The binder covers a mostly helical patch on its target, a Microvirga sequence annotated as a phosphopantetheine attachment site. The patch combines a tryptophan, two leucines and an isoleucine with several acidic side chains. The binder is a nanobody, and every structure and change in binding described here is computed rather than measured.

Target sequence: MKSIFEANIARQVADLCKWISEDSITQIDANMSLTRDLGFDSMKLMQFFAGIEELYAGIALEEWFIAHSSGGRDTIGSVVRFVAGALPRAAAE

Starting nanobody: QLQLVESGGGLVQAGGSMRLSCAASRNIIMYVVGWHRQAPGKQRELVAKIKRRDTDYADSVKGRFTISRDNTKNTVYLQMNSLKVEDTAVYYCAATFFLRDGDYWGQGTQVTVSS

The two are predicted to dock like this:
């Protein structure tokens, strides 16, 4: 069965992206790239990284972004998978 | 955890001005920060809030109070002008991570407006 854990992470990541975009983006899906599709510049990326660290203490996205910054691989889905993989499942509630 | 410390309260005569500060222990750019007040025997009421740059005010303070933030100092301000005796209250700073529960509250600062 699909994990409610991953679904909650995806919802929170999408809400963070909408907040950073000041609600200019109304539809967000897993295939959208932060830089290519959402248009995040360096300032918005830093806000996103800081927001993820606030939501999930101890998770830093800089290494993830270096690995995913080319080819539009910096997608919502890849962030969700990274966060889900980094969290202990008991702490994810 | 996020800690909020209010300062700037005190005694002021009606018609006067006062600025309250809310200093946060960490970056608050992703928080909605608001000022609330509670007069004796009354329920706590929202006075003003600031999202990023969007502000919202209670009708009773529009045109007299201004909320602002300085993200480099992790501080939110409430500039209160044209103060009235009915503005007398304990003022609380509150911060909510965007869209969600888990409000953080300061301990409050007393504002007393004398006639």
């Amino acid at each position: 069965m699909k994990s409610i854990f991953e679904a909650n992470i995806a919802r929170q990541v999408a809400d963070l992206c909408k907040w950073i975009s000041e609600d200019s983006i109304t539809q967000i899906d897993a295939n959208m790239s932060l830089t290519r599709d959402l248009g995040f510049d360096s300032m918005k990326l830093m806000q996103f990284f800081a927001g993820i660290e606030e939501l999930y203490a101890g998770i830093a996205l800089e290494e993830w972004f270096i690995a995913h910054s080319s080819g539009g691989r910096d997608t919502i889905g890849s962030v969700v998978r990274f966060v889900a993989g980094a969290l202990p499942r008991a702490a994810a509630e | 955890q996020l800690q909020l410390v209010e300062s700037g309260g005190g005694l002021v005569q009606a018609g006067g001005s006062m600025r309250l500060s809310c200093a946060a222990s960490r970056n608050i750019i992703m928080y909605v920060v608001g000022w609330h007040r509670q007069a004796p025997g009354k329920q706590r009421e929202l006075v003003a809030k600031i999202k990023r740059r969007d502000t919202d005010y209670a009708d009773s303070v529009k045109g007299r109070f201004t909320i602002s933030r300085d993200n480099t100092k992790n501080t939110v301000y409430l500039q209160m002008n044209s103060l009235k005796v009915e503005d007398t209250a304990v003022y609380y700073c509150a911060a909510t991570f965007f869209l969600r529960d888990g409000d953080y509250w300061g301990q409050g600062t007393q504002v007393t407006v004398s006639s």

Residues are numbered sequentially along each chain, not by an antibody scheme. All three binding loops touch the target at the start: CDR1 through Arg26, Ile29, Met30 and Tyr31, CDR2 through Lys51 and Arg52, and CDR3 through Phe97, Phe98 and Leu99. Each mutant is made from, and compared with, the best nanobody so far, called the working design.

## Mutant 1

Would Tyr31→Gln give me a better binder than I have now?

Prediction: No, a worse one. Tyr31 hydrogen-bonds to the target's Glu54, and with glutamine the binder has no reliable modelled position. Glutamine can also donate a hydrogen bond, but may lack the ring's reach and rigidity. Tyr31 stays.

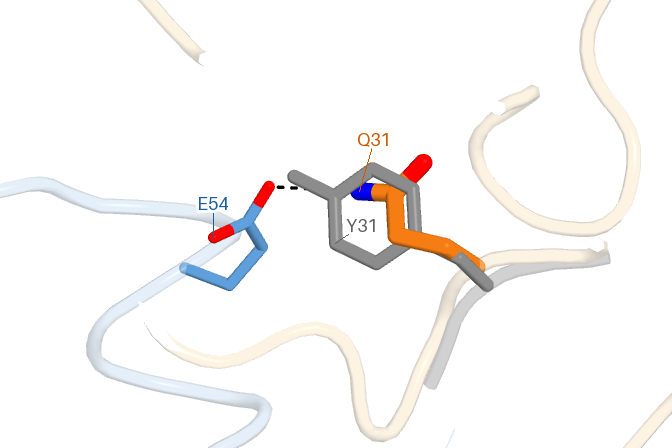
Tyr31→Gln beside target Glu54, with the old side chain gray, the new one orange and the target blue. The close-ups each come from a single predicted structure, whose polar contacts are dashed; a bond that most other predictions lack is treated as absent in the text.

## Mutant 2

Do Arg52→Tyr and Phe98→Trp together hurt binding?

Prediction: Yes, they do. Arg52 lies against target Trp19 and Glu22, forms a salt bridge with the latter and hydrogen-bonds to Gln47. Phe98 rests on target Asp15, Leu16 and Trp19. The mutant cannot be placed with confidence, perhaps because of the lost charge, the larger ring at 98, or both. Neither change is kept.

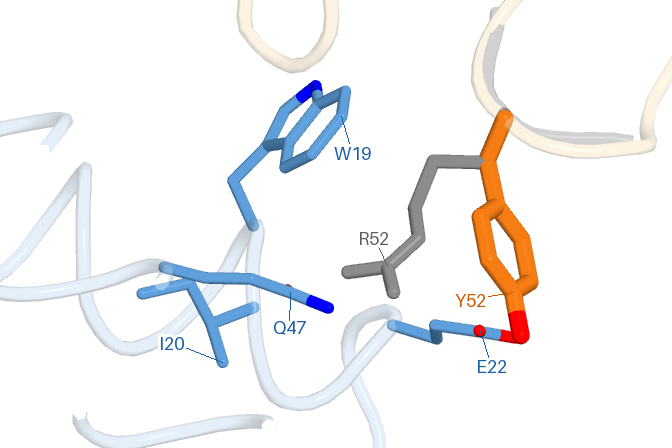
Arg52→Tyr, with the mutant overlaid on the earlier pose, near target Trp19, Ile20, Glu22 and Gln47.

## Mutant 3

Which word fits binding with Phe98→Ile: stronger or weaker?

Prediction: Stronger. Isoleucine keeps only target Trp19 among the ring's three partners, but contacts appear elsewhere. Binder Phe97 meets target Gly51, binder Leu99 reaches target Leu16, and binder Tyr104 hydrogen-bonds to target Glu54. The smaller side chain may let the rest of CDR3 settle closer. Ile98 enters the working design.

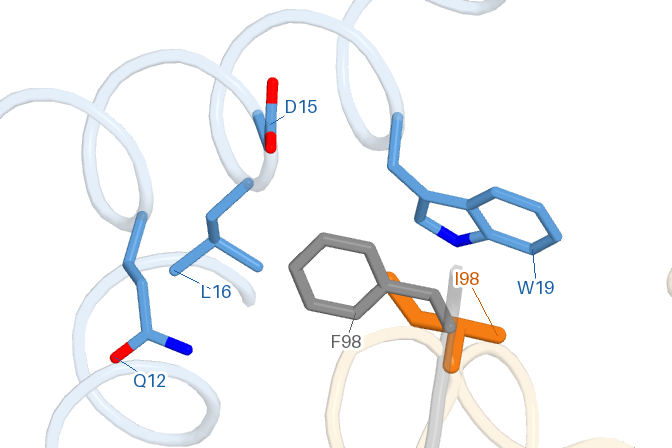
Phe98→Ile with target Gln12, Asp15, Leu16 and Trp19.

## Mutant 4

Weaker or stronger: the binder with Ile98→Arg?

Prediction: Much weaker. Ile98 sits against target Trp19, whereas arginine yields no convincing complex. A long, charged side chain probably fits poorly into this largely nonpolar contact. Ile98 stays.

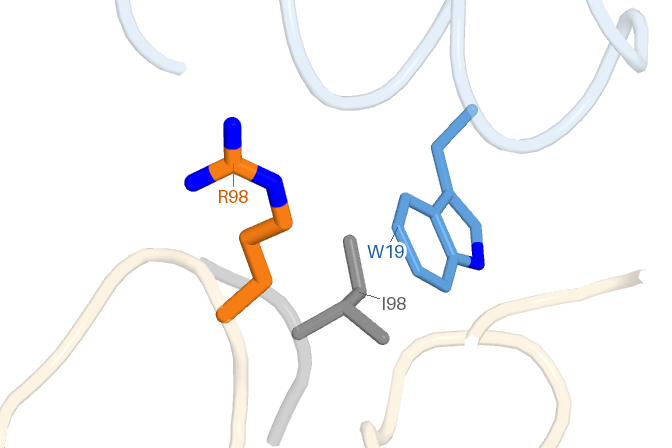
Ile98→Arg beside target Trp19.

## Mutant 5

Would combining Tyr31→Ile and Ile98→Phe give me a better binder?

Prediction: No, a far worse one. Tyr31 both hydrogen-bonds to and leans on target Glu54, while Ile98 touches target Trp19. The mutant's placement is uncertain. Isoleucine cannot supply tyrosine's hydrogen bond, and phenylalanine undoes an earlier gain, so both may contribute. The pair is dropped.

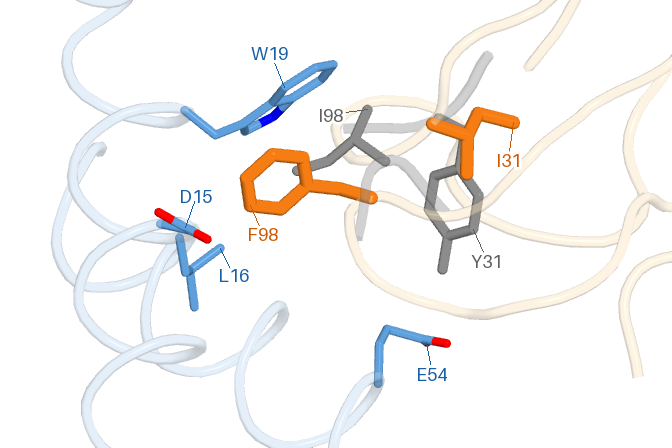
Tyr31→Ile and Ile98→Phe with target Asp15, Leu16, Trp19 and Glu54.

## Mutant 6

Does Leu99→Tyr hurt binding?

Prediction: Yes, badly. Leu99 nestles among target Asp15, Leu16 and Leu55, and no dependable arrangement emerges with tyrosine. Its longer, rigid side chain and polar tip may not fit between the two target leucines. Leu99 stays.

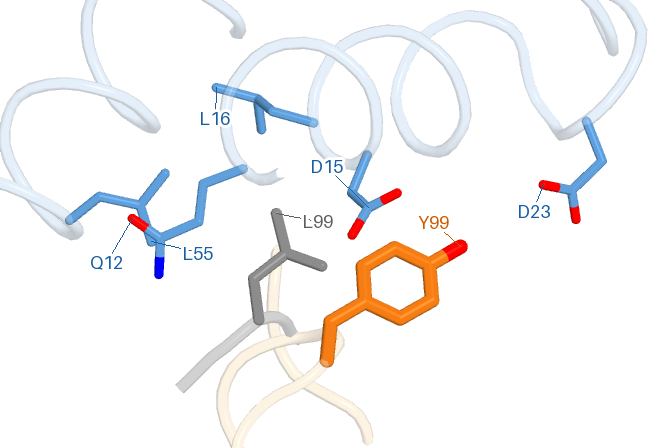
Leu99→Tyr with target Gln12, Asp15, Leu16, Asp23 and Leu55.

## Mutant 7

Is binding with Arg100→Gly best called stronger or weaker?

Prediction: Neither; about equal. Arg100 in CDR3 touches target Glu54 and hydrogen-bonds to its backbone. Glycine makes no lasting contact, but binder Ile29 gains a backbone hydrogen bond to target Trp19, which may offset the loss. The working design keeps Arg100.

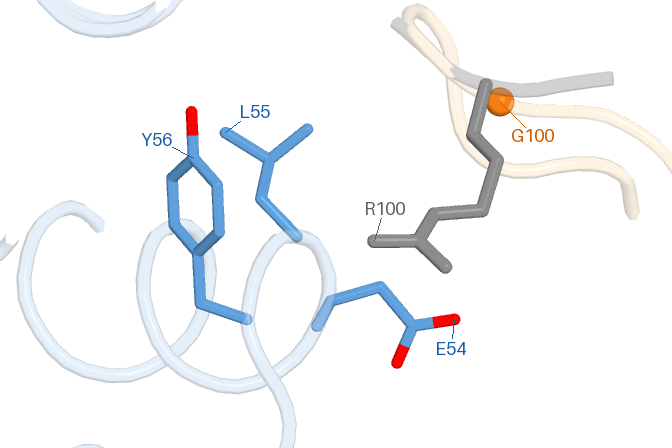
Arg100→Gly near target Glu54, Leu55 and Tyr56.

## Mutant 8

Weaker or stronger: the binder with Tyr31→Arg and Lys51→Met?

Prediction: Far weaker. Tyr31 engages target Glu54, and Lys51 lies against target Trp19. Arginine could in principle pair with glutamate, and methionine could cover tryptophan, yet the mutant finds no clear seat. The effects of the two changes cannot be separated, and neither is kept.

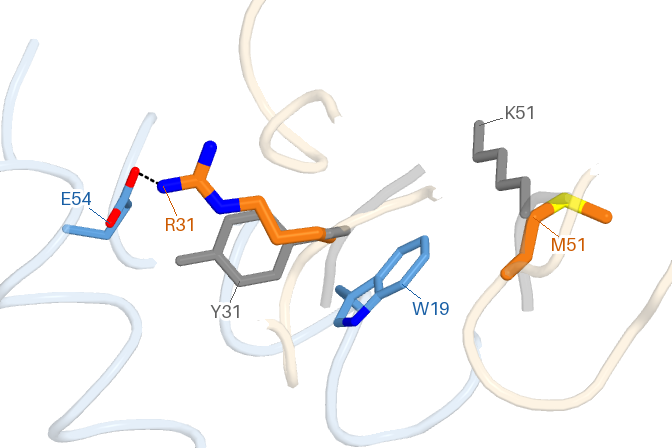
Tyr31→Arg and Lys51→Met with target Trp19 and Glu54.

## Mutant 9

Would ordering Met30→Phe give me a better binder?

Prediction: Yes, a better one. Met30 touches target Trp19, Ile20, Gln47, Ala50 and Gly51. Phenylalanine trades Ala50 for Leu16, and its flat ring plausibly fills this mostly nonpolar space between helices better.

Binder Ile29 also gains a backbone hydrogen bond to target Trp19, and binder Leu99 reaches target Gln12. The links from binder Phe97 to target Gly51 and from binder Tyr104 to target Glu54 disappear. Phe30 is carried forward.

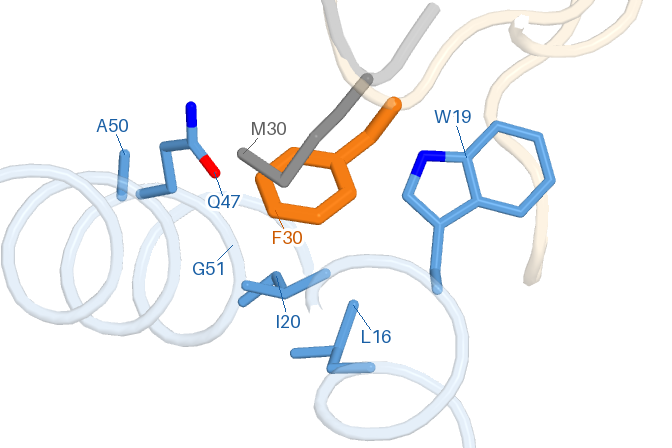
Met30→Phe among target Leu16, Trp19, Ile20, Gln47, Ala50 and Gly51.

## Mutant 10

Do Lys51→Val and Arg52→Asn hurt binding?

Prediction: Yes, severely. Both original residues contact target Trp19, and Arg52 also touches target Glu22 and forms a salt bridge with Asp23. The mutant has no trustworthy pose. Shortening both side chains and removing two positive charges beside an acidic loop is a likely cause, though neither change is tested alone. Both are discarded.

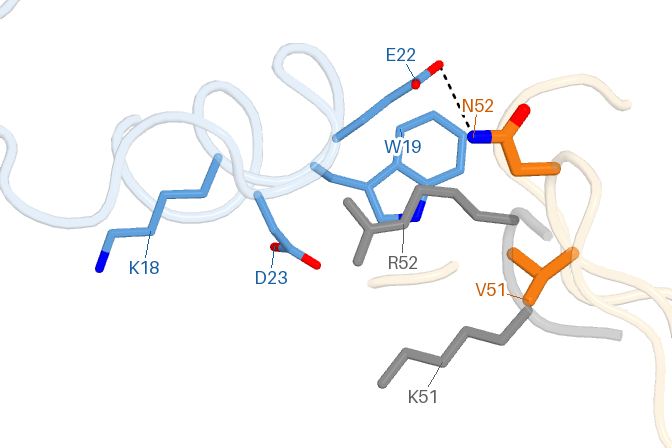
Lys51→Val and Arg52→Asn with target Lys18, Trp19, Glu22 and Asp23.

## Mutant 11

Which word fits binding with Phe30→Pro and Leu99→Val: stronger or weaker?

Prediction: Weaker, by a wide margin. Phe30 spans the target's helices, and Leu99 touches target Gln12, Asp15, Leu16 and Leu55. How the mutant would dock is unclear. Both replacements offer less nonpolar surface, and proline may also distort CDR1. The working design stands.

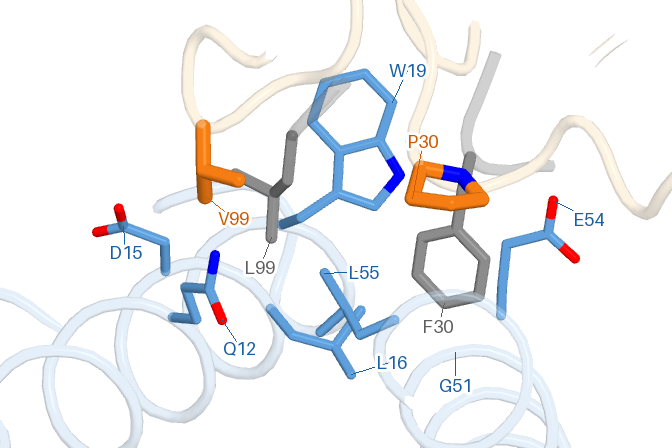
Phe30→Pro and Leu99→Val with target residues including Leu16, Trp19, Gly51 and Leu55.

## Mutant 12

Weaker or stronger: the binder with Leu99→Val alone?

Prediction: Weaker. Valine retains target Gln12, Asp15 and Leu55 but loses Leu16, suggesting it is too short. Binder Arg100 also loses its hydrogen bond to the backbone of target Glu54. New contacts from binder Arg52 to target Gln47 and binder Ile98 to target Leu16 do not compensate. The milder drop implies that proline adds harm of its own in the previous mutant. Leu99 stays.

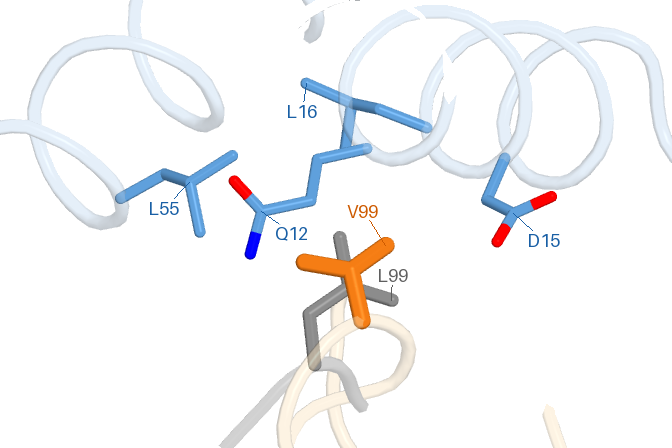
Leu99→Val with target Gln12, Asp15, Leu16 and Leu55.

## Mutant 13

Would Ile98→Leu give me a better binder?

Prediction: No, a worse one. Leucine extends the contact from target Trp19 to Asp15 and Leu16. Binder Lys51 gains a salt bridge to target Asp23, and binder Arg52 a hydrogen bond to target Gln47. However, binder Phe30 exchanges target Ile20 for Ala50, and binder Leu99 loses target Gln12 and Asp15. Disturbing these neighbours may outweigh the gains. Ile98 stays.

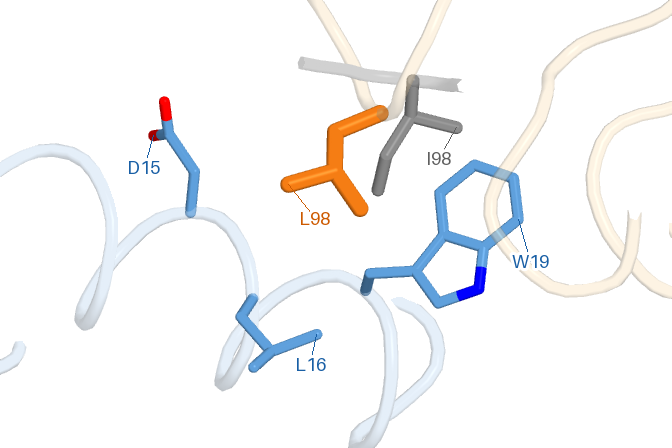
Ile98→Leu with target Asp15, Leu16 and Trp19.

## Mutant 14

Does Arg100→Ile hurt binding?

Prediction: Yes, it does. Arg100 now forms a salt bridge with target Glu54 as well as bonding to its backbone, while isoleucine only rests on target Leu55. Since glycine is tolerated earlier, the cost may come from losing this newer salt bridge or from isoleucine's branched shape. Arg100 stays.

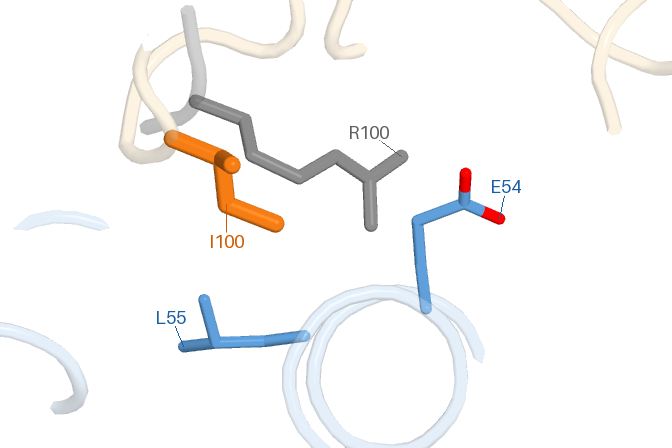
Arg100→Ile beside target Glu54 and Leu55.

## Mutant 15

Is binding with Leu99→Gln best called stronger or weaker?

Prediction: Weaker. Glutamine holds none of leucine's contacts with target Gln12, Asp15, Leu16 and Leu55, probably because its amide prefers water to the target's leucines. Binder Arg100 loses its bond to the target backbone, although binder Phe30 adds target Ala50 and binder Ile98 adds target Leu16. Leu99 is retained.

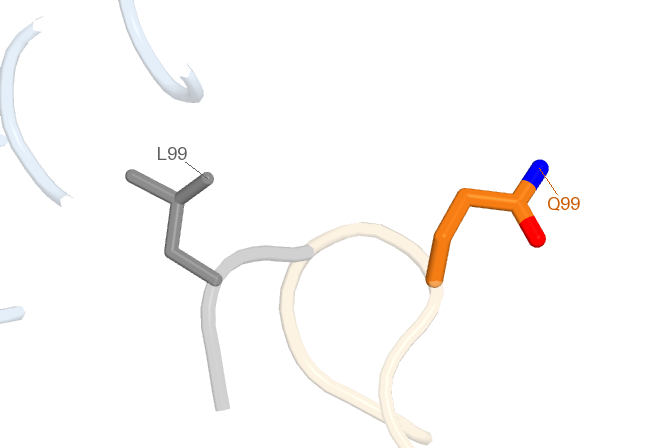
Leu99→Gln, with the old binder overlaid on the new pose and no target residue near enough to draw.

## Mutant 16

Weaker or stronger: the binder with Val32→Ile and Ile98→Phe?

Prediction: Stronger. Position 32 in CDR1 only grazes target Trp19 with either side chain. Phe98 covers target Asp15 and Leu16 in addition to Trp19, while binder Arg52 leaves target Glu22 and binder Leu99 leaves target Leu16. Because isoleucine beats phenylalanine at 98 earlier, the preference may depend on Phe30 or Ile32, and neither change can take sole credit. Both enter the working design.

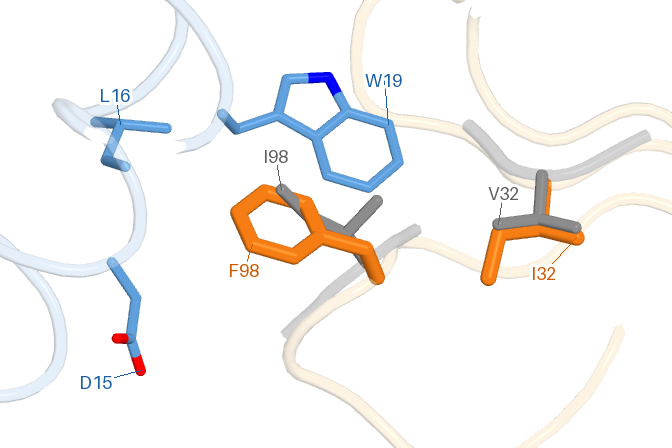
Val32→Ile and Ile98→Phe with target Asp15, Leu16 and Trp19.

## Mutant 17

Would ordering Gly102→Glu give me a better binder?

Prediction: No, an equivalent one. Neither residue at this CDR3 position makes a persistent target contact, which may explain why a negative charge is tolerated despite the acidic patch. Gly102 stays.

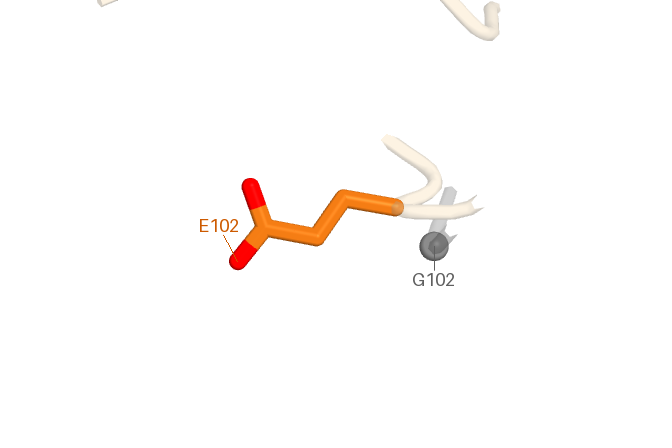
Gly102→Glu, with no target residue near enough to draw.

## Mutant 18

Does Tyr31→Val hurt binding?

Prediction: Yes, greatly. Tyrosine presses against target Glu54 and hydrogen-bonds to it, while valine leaves the complex poorly defined. A short side chain without a hydroxyl probably fills neither role. Tyr31 stays.

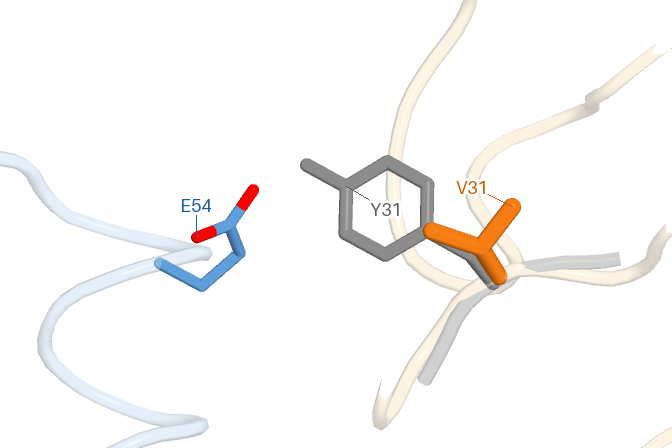
Tyr31→Val beside target Glu54.

## The resulting design

Mutant 16 is the best overall, with far better predicted binding than the start and a moderately confident modelled interface. It carries Met30→Phe and Val32→Ile, with position 98 back at phenylalanine.

Final sequence: QLQLVESGGGLVQAGGSMRLSCAASRNIIFYIVGWHRQAPGKQRELVAKIKRRDTDYADSVKGRFTISRDNTKNTVYLQMNSLKVEDTAVYYCAATFFLRDGDYWGQGTQVTVSS

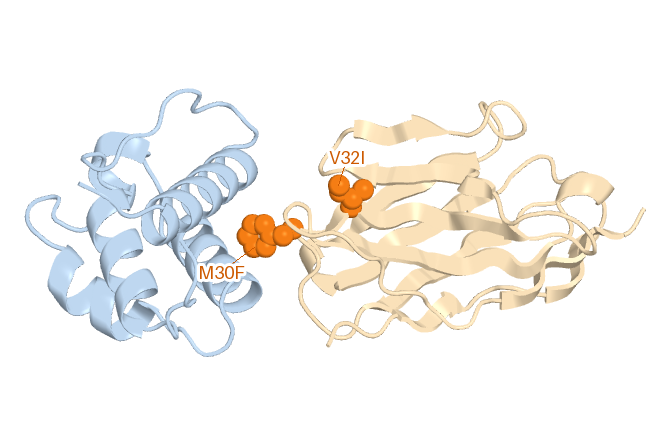
The final complex, with the target pale blue, the binder pale orange and the changed side chains, Phe30 and Ile32, as orange spheres.

## What does this target want from a binder?

The predictions favor a nonpolar centre over target Leu16, Trp19 and Leu55. On the binder, that means phenylalanine at 30, leucine at 99, and phenylalanine or isoleucine at 98 depending on its neighbours. Binder Ile29 and Phe97 add packing but are never varied.

Around that centre, they favor partners for the target's acids. Binder Tyr31, Arg26 and Arg100 engage target Glu54, while binder Arg52 and Arg53 pair with target Asp23 and Glu22, respectively. Tyr31 has the clearest support, since every mutant replacing it fares worse.

They argue against arginine or leucine at binder position 98, against shorter, bulkier or polar residues at 99, and against proline at 30, isoleucine at 100 or removing both charges at 51 and 52. Extra contacts at one position do not guarantee better predicted binding, so each side chain is best judged together with its neighbours.